# Fitting a nanobody to a strand edge and an acidic helix

This site on a PqqD family protein from an Acidobacteriota bacterium poses a mixed chemical problem. A strand edge offers backbone hydrogen bonds, while the neighboring helix sets greasy leucines among acidic side chains. A binder has to cover the nonpolar surface without stranding the charges around it.

Target sequence: MMAEISVQGHGPSTRRIRQSAQVVSSQLGDAGVLVHLRTNRIFEVNATGLRIWELAGQGRTLAEMEDTLRGEFDVEPARLRTELLDLVSELSREGLLETEGEN

Starting nanobody: EVQLQASGGGLVQPGGSLRLSCAASGIDLDIYSASWYRQAPGKQREVVATILRDWLKAYQDSVEGRFTISRDMAKNTVYLQMNSLKPEDTAVYFCNARLDPDDDDDYWGQGTQVTVSS

Predicted structure:
Amino acid sequence: MMAEISVQGHGPSTRRIRQSAQVVSSQLGDAGVLVHLRTNRIFEVNATGLRIWELAGQGRTLAEMEDTLRGEFDVEPARLRTELLDLVSELSREGLLETEGEN
Amino acid sequence: EVQLQASGGGLVQPGGSLRLSCAASGIDLDIYSASWYRQAPGKQREVVATILRDWLKAYQDSVEGRFTISRDMAKNTVYLQMNSLKPEDTAVYFCNARLDPDDDDDYWGQGTQVTVSS
């Protein structure tokens, strides 16, 4: 119970995020294209999405990514957090991102 | 209550175009991911396209370059523009809105039939 409470106090925002090795990416201007080599799904990301993808490639936690993005974008902090979590969750569902210990 | 109203299906010749619409009420699509799925006879339902805010559009390989997902937040509506339609695109198309991808907490519209006659 106490260990679970402590872990839940950390939540997804403290787990490290990494890019899947099965994804290739290309930059097109400010935007990006990601391709999952096993599902063959093709992802178009705008500048914000590409930035999140890049940060995930640096082995950051969600909290660290949120802090970085808050300094780079003029958006309300609670909205930024929600949007970051949504994007990371969607990319994870598609197999593009992985959280540490998710295996 | 939450409702997703899918429309715009029909019968079209190969090479033709259709635009599907999914109008939402009871939720604000701005904070949801929205997807179009399709189910052809005898096949499992498959995701065709997904849009998340301005950040991400995802497509099944077989429709990339032909289909475009978009949204109009003033109308709280998601669209699927389908160009260069092929007989293999024949299916019932469903829209879906999801707030939390980790849970089965999503909403589905009724299907709209798309038929591409050869």

Residues are numbered sequentially along each chain, without an antibody numbering scheme. All structures and binding effects here come from a model, and none is an experimental finding.

At the start, the binder's CDR2 pairs with the target's backbone at I42, E44 and N46, and reaches helix residues E83, D86, L87 and E90. Every swap is in the binder, and each mutant is built on and compared with the best design so far.

## P101->L

In CDR3, P101 only grazes the target's S89, E90 and R93. What does leucine do here?

The swap is predicted to be advantageous and is kept. L101 rests against the target's D86, while binder D100 gains a salt bridge to R93 but also nears the like-charged E90. Removing proline's rigid ring may let the loop resettle.

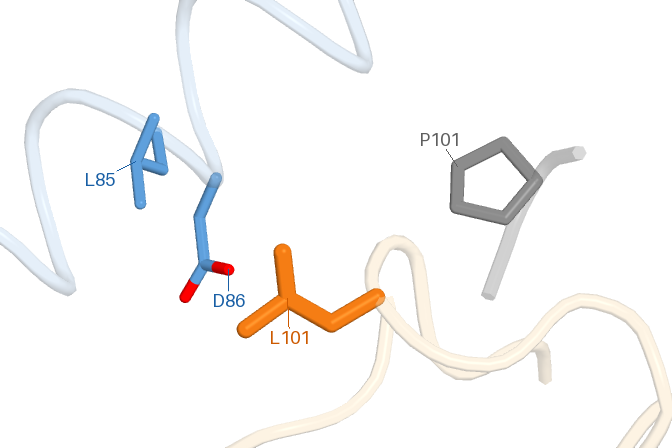
P101->L near target L85 and D86, with the old binder overlaid on the new pose, the old side chain gray, the new one orange and target residues blue. Each close-up shows one of several predicted models, with close polar atoms joined by dashes; the text follows the consensus of the predictions, so the two can differ.

## S33->D + W55->Y + D100->H

S33 in CDR1 brushes the target's E90 and R93. W55 in CDR2 bonds to N46's backbone and lies against N46, E83, D86 and L87, while D100 pairs with R93. How do these swaps fare?

The mutant ranks worse. Y55 adds a hydrogen bond to E83 but leaves D86, H100 gives up the salt bridge, and D33 puts negative charge beside E90. Any of these could contribute.

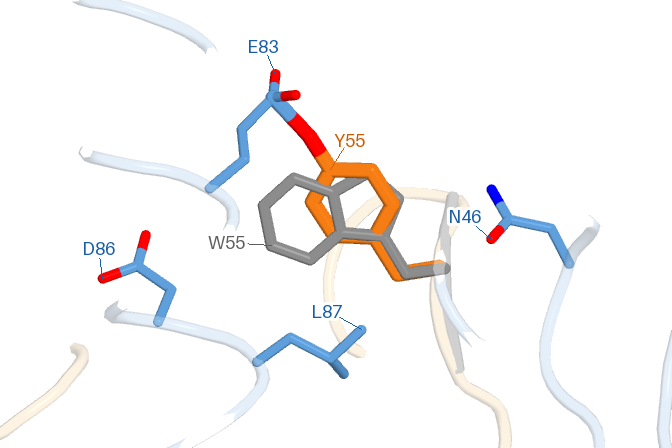
W55->Y with target N46, E83, D86 and L87.

## W55->R

Can arginine replace the tryptophan that sits between the target's N46, E83, D86 and L87?

By the model, binding becomes far less likely, and no reliable pose emerges. Despite the nearby acids, the position seems to need a broad ring over L87 more than a positive charge.

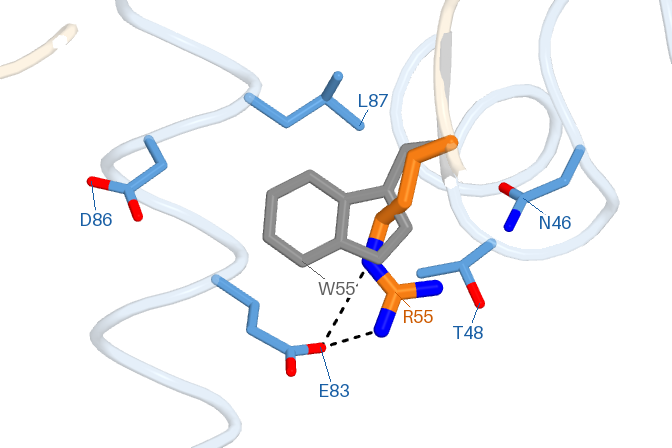
W55->R with target N46, E83, D86 and L87.

## R53->K + L56->F + R98->K + L101->A

R53 and L101 meet the target's D86, R98 lies near R93, and L56 nestles against F43, V45, L87 and L91. What follows when every charge is preserved but the shapes change?

The predicted loss is large, and the binder's placement is uncertain. Phenylalanine might crowd the hollow around position 56, though no swap is tested alone.

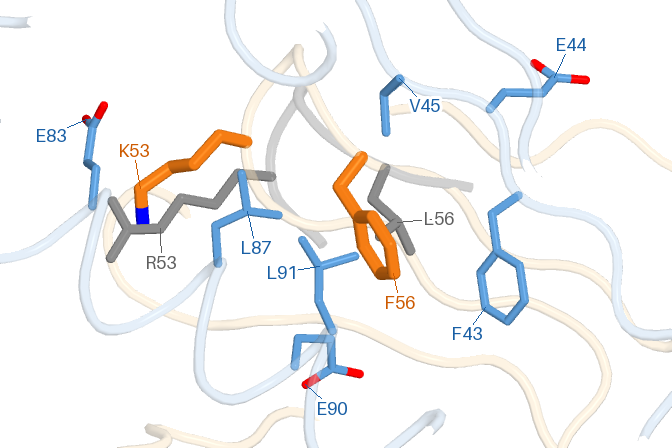
L56->F and R53->K with target residues including F43, V45, L87 and L91.

## S33->D + T50->L + R53->I + A58->P

S33 skims the target's helix. In CDR2, T50 hydrogen-bonds to target R41, R53 pairs with D86, and A58 touches F43. What is their combined effect?

The set is predicted to be severely damaging, with no dependable pose. It removes polar partners and puts proline in the pairing strand, all plausible costs.

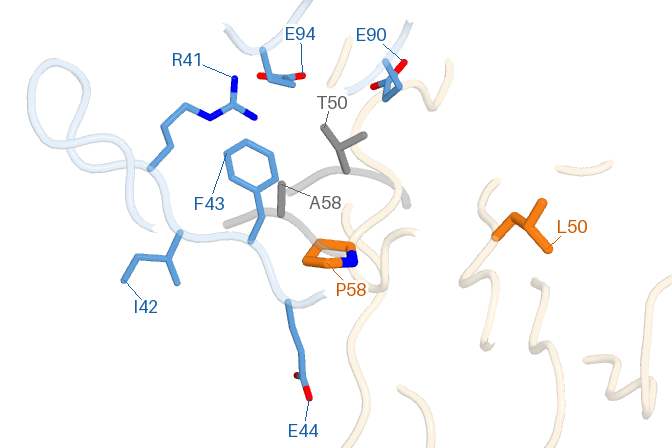
A58->P and T50->L with target residues including R41, F43 and E44.

## L52->V

L52 in CDR2 leans on the target's L87 and E90. How does a shorter side chain do?

It ranks better and is carried forward. V52 touches only E90, and the binder's Y32 now packs against and hydrogen-bonds to that glutamate. Binder contacts from V47 and T50 to R41, and from L56 to L87, disappear. Valine may allow a shift that brings CDR1 onto the helix.

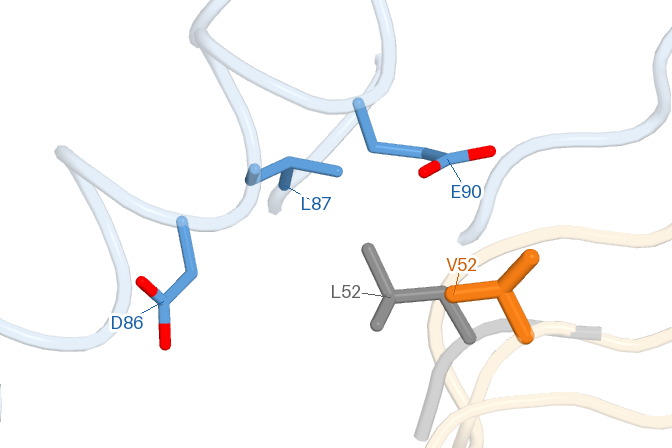
L52->V with target D86, L87 and E90.

## V52->F + R53->H + D54->T + Y59->H

V52 touches the target's E90, R53 pairs with D86, D54 hydrogen-bonds to N46, and Y59 joins I42's backbone. What does this reworking of CDR2 bring?

The model makes this mutant less likely to bind. F52 reaches F43 and E94, and H59 keeps its backbone bond. However, the D86 salt bridge goes, as do the bonds from positions 54 and 55 to N46 and Y32's hold on E90. The added packing apparently cannot make up for them.

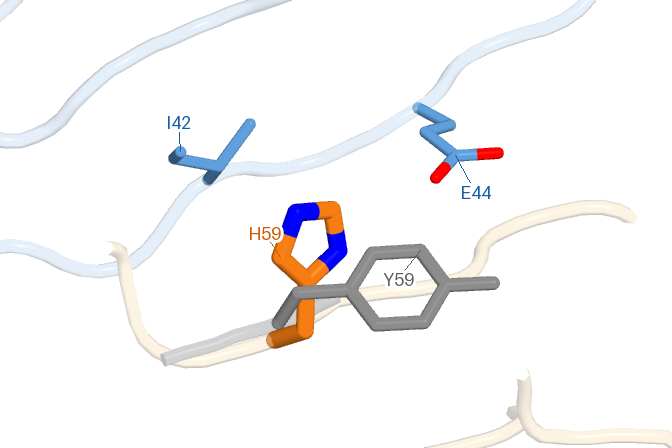
Y59->H with target I42 and E44.

## L29->S

L29 in CDR1 has no lasting contact with the target. Does a small polar residue matter here?

The swap is predicted to be tolerated, with no clear gain, and is not adopted. S29 also stays off the target, which may explain the indifference, although binder Y32 loses its packing against E90.

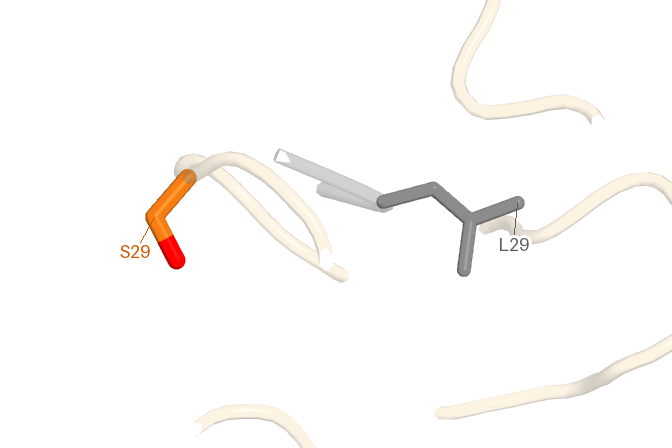
L29->S, with the old binder overlaid on the new pose and no target residue near enough to draw.

## L29->S + L56->M + A58->M

L29 is off the interface, L56 touches the target's F43 and V45, and A58 touches F43. What happens when serine comes with two methionines?

The result is a predicted gain, and all three swaps stay. M56 extends to E90 and M58 to R41, both keeping their earlier contacts. Since L29->S alone changes little, the flexible methionines probably help by molding to the surface, though their shares are unknown.

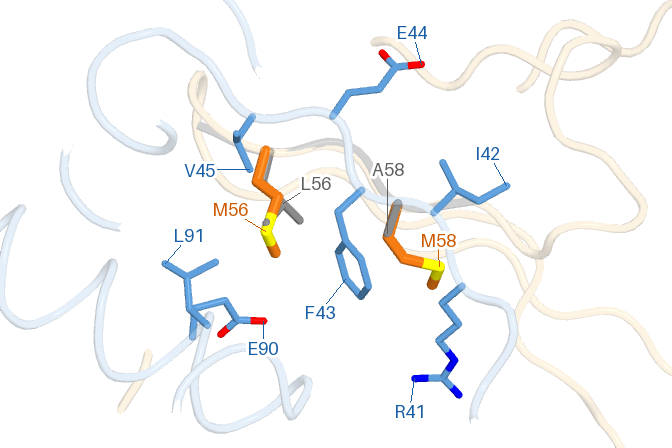
L56->M and A58->M with target residues including R41, F43, V45 and E90.

## Y32->P + W55->Y + K57->R

Y32 holds the target's E90, W55 covers D86 and L87, and K57 pairs with E44's backbone. How does the model judge this combination?

It ranks worse. R57 adds a salt bridge to E44 and Y55 a hydrogen bond to E83, but Y55 leaves D86 and P32 abandons E90. Losing those ring contacts may outweigh the new bonds.

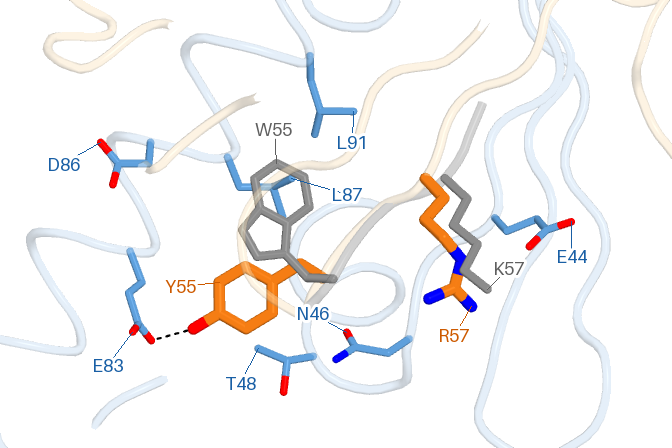
W55->Y and K57->R with target residues including E44, N46, E83 and L87.

## D103->R

D103 in CDR3 makes no persistent target contact. What does reversing its charge do?

The ranking is essentially unchanged, and the swap is set aside. R103 finds no stable partner either, so its charge presumably has little to act on.

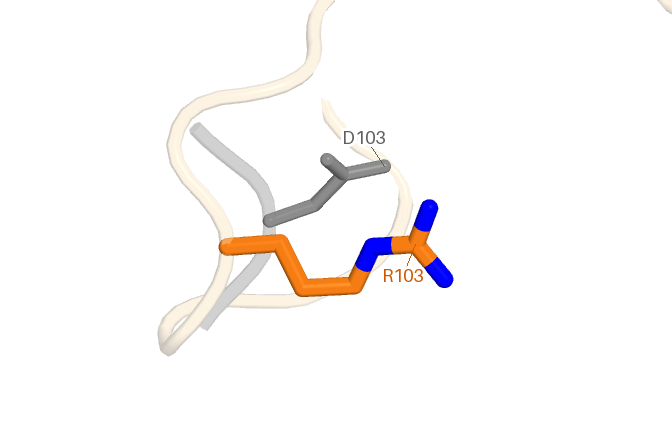
D103->R, with no target residue near enough to draw.

## L101->G + D103->R + D105->E + D106->E

Of these CDR3 residues, only L101 steadily touches the target, at D86. How does the remodelled loop perform?

By the model it is more likely to bind, and it becomes the best design so far. R103 now forms a salt bridge with D86, while G101, E105 and E106 stay clear. Because D103->R alone is neutral, its companions seem to matter, perhaps with glycine freeing room for arginine to reach the acid.

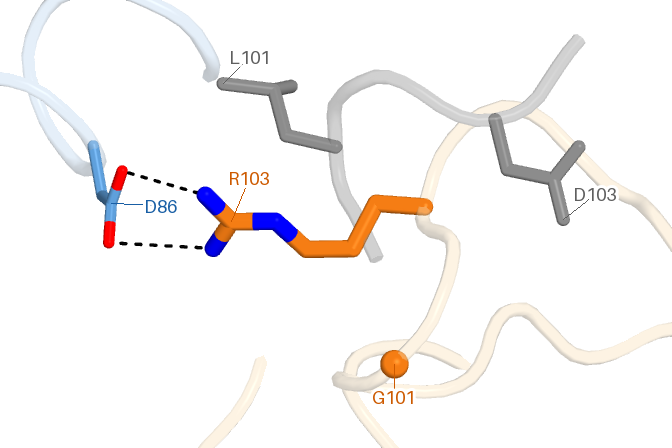
L101->G and D103->R with target D86, the old binder overlaid on the new pose.

## W55->G + K57->I + M58->G + D100->S

W55 covers the target's helix, K57 pairs with E44, M58 lies on R41 and F43, and D100 is now out of contact. What comes of these swaps?

The mutant ranks far worse and has no trustworthy pose. The glycines strip away large packing groups and probably loosen the strand, but the causes cannot be separated.

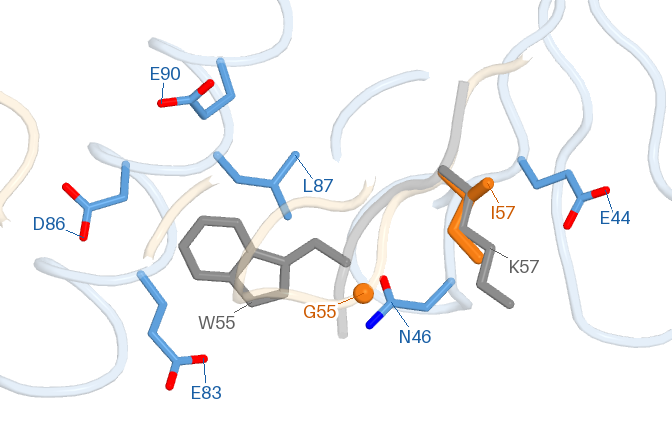
W55->G and K57->I, overlaid on the earlier design's pose, with target residues including E44, N46 and L87.

## V52->G + M56->V + R103->H

V52 meets the target's E90, M56 meets F43 and V45, and R103 pairs with D86. What do smaller side chains do here?

They bring a large predicted loss. V56 keeps both neighbors, but G52 loses contact and H103 merely brushes R93. Binder Y32 also leaves E90, and W55 leaves D86, suggesting a broadly weakened grip on the helix.

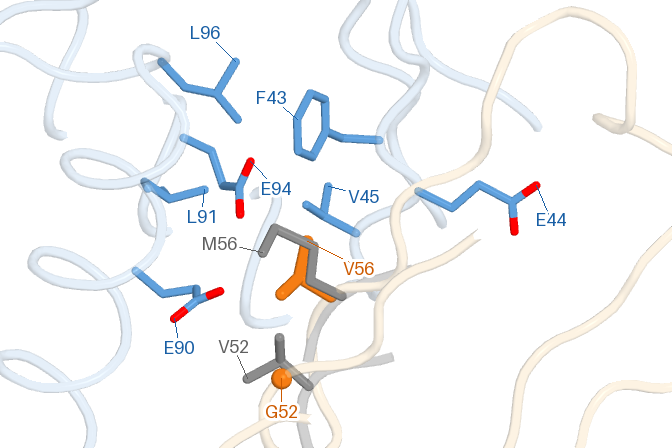
M56->V and V52->G with target residues including F43, V45 and E90.

## M58->W

M58 rests on the target's R41 and F43. How does tryptophan compare?

It is predicted to be highly damaging. W58 touches the same residues, but binder D61 loses its backbone bond to target N40. The rigid ring may wedge that end of the strands apart.

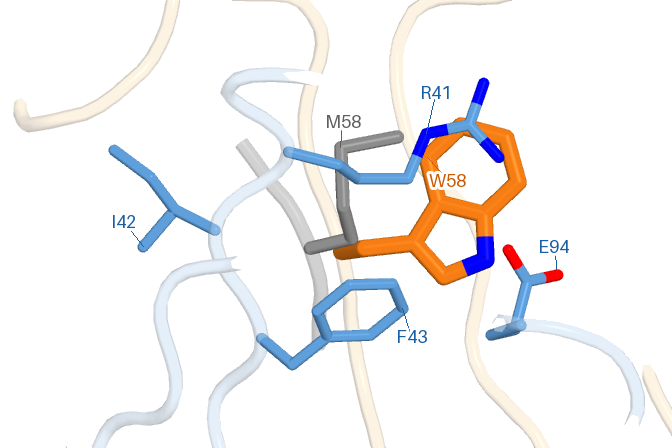
M58->W with target R41, I42, F43 and E94.

## Y32->F + K57->R + Y59->N

Y32 engages the target's E90, while K57 and Y59 pair with E44 and I42. What changes with these side chains?

The set is predicted to be tolerated, without improvement, and is not kept. Both backbone bonds survive, F32 packs on E90 without hydrogen-bonding, and R57 forms a salt bridge with E44. Gains and losses may cancel, or each may be small.

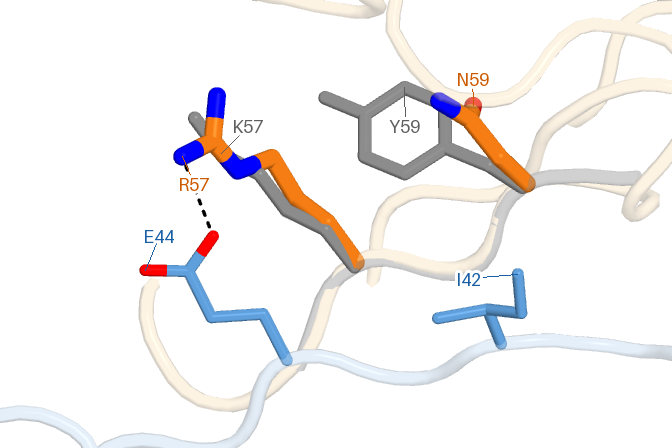
Y59->N and K57->R with target I42 and E44.

## Y32->L

Y32 both packs against and hydrogen-bonds to the target's E90. What does leucine do in its place?

This mutant ranks worse. L32 touches D86 instead, and binder D100 comes close to that same acid. Together with the phenylalanine mutant, this suggests that an aromatic ring suits E90.

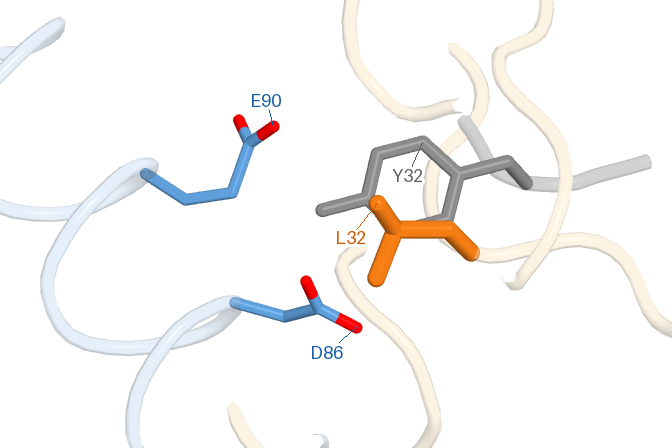
Y32->L with target D86 and E90.

## What this target wants from a binder

The best design overall carries L29->S + L52->V + L56->M + A58->M + P101->G + D103->R + D105->E + D106->E. It ranks far better than the start, and the model is confident of its interface.

Final nanobody: EVQLQASGGGLVQPGGSLRLSCAASGIDSDIYSASWYRQAPGKQREVVATIVRDWMKMYQDSVEGRFTISRDMAKNTVYLQMNSLKPEDTAVYFCNARLDGDRDEEYWGQGTQVTVSS

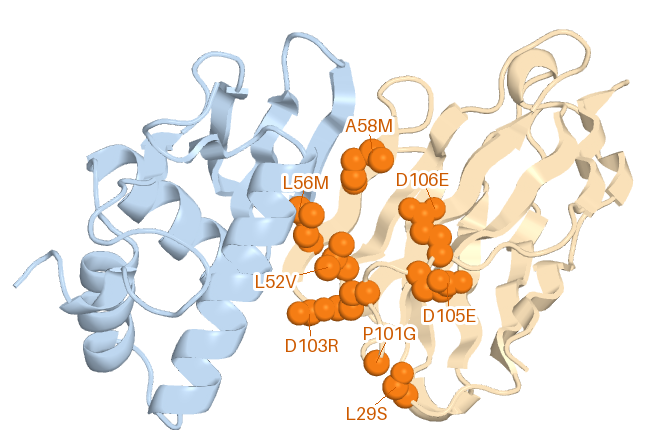
The whole final complex, with the target pale blue, the binder pale orange and side chains that differ from the start as orange spheres.

The predictions favor an intact backbone pairing, joining binder W55, K57, Y59 and D61 to target N46, E44, I42 and N40. Side chains at 57 and 59 appear to have some latitude. Flexible, nonpolar methionines at 56 and 58 suit the patch around the target's F43.

Against the helix, the model favors tryptophan at 55 over L87, a compact valine at 52, and an aromatic ring at 32 beside E90. The final design also meets the target's acids with arginines, R98 at E90 and R103 at D86, the latter pair forming only once the surrounding loop changes.

The predictions argue against arginine at 55, a bulky ring at 58 and leucine at 32. Less certainly, because these come with other swaps, they disfavor glycine or proline in CDR2's packing positions and an acid at 33 facing the target's E90.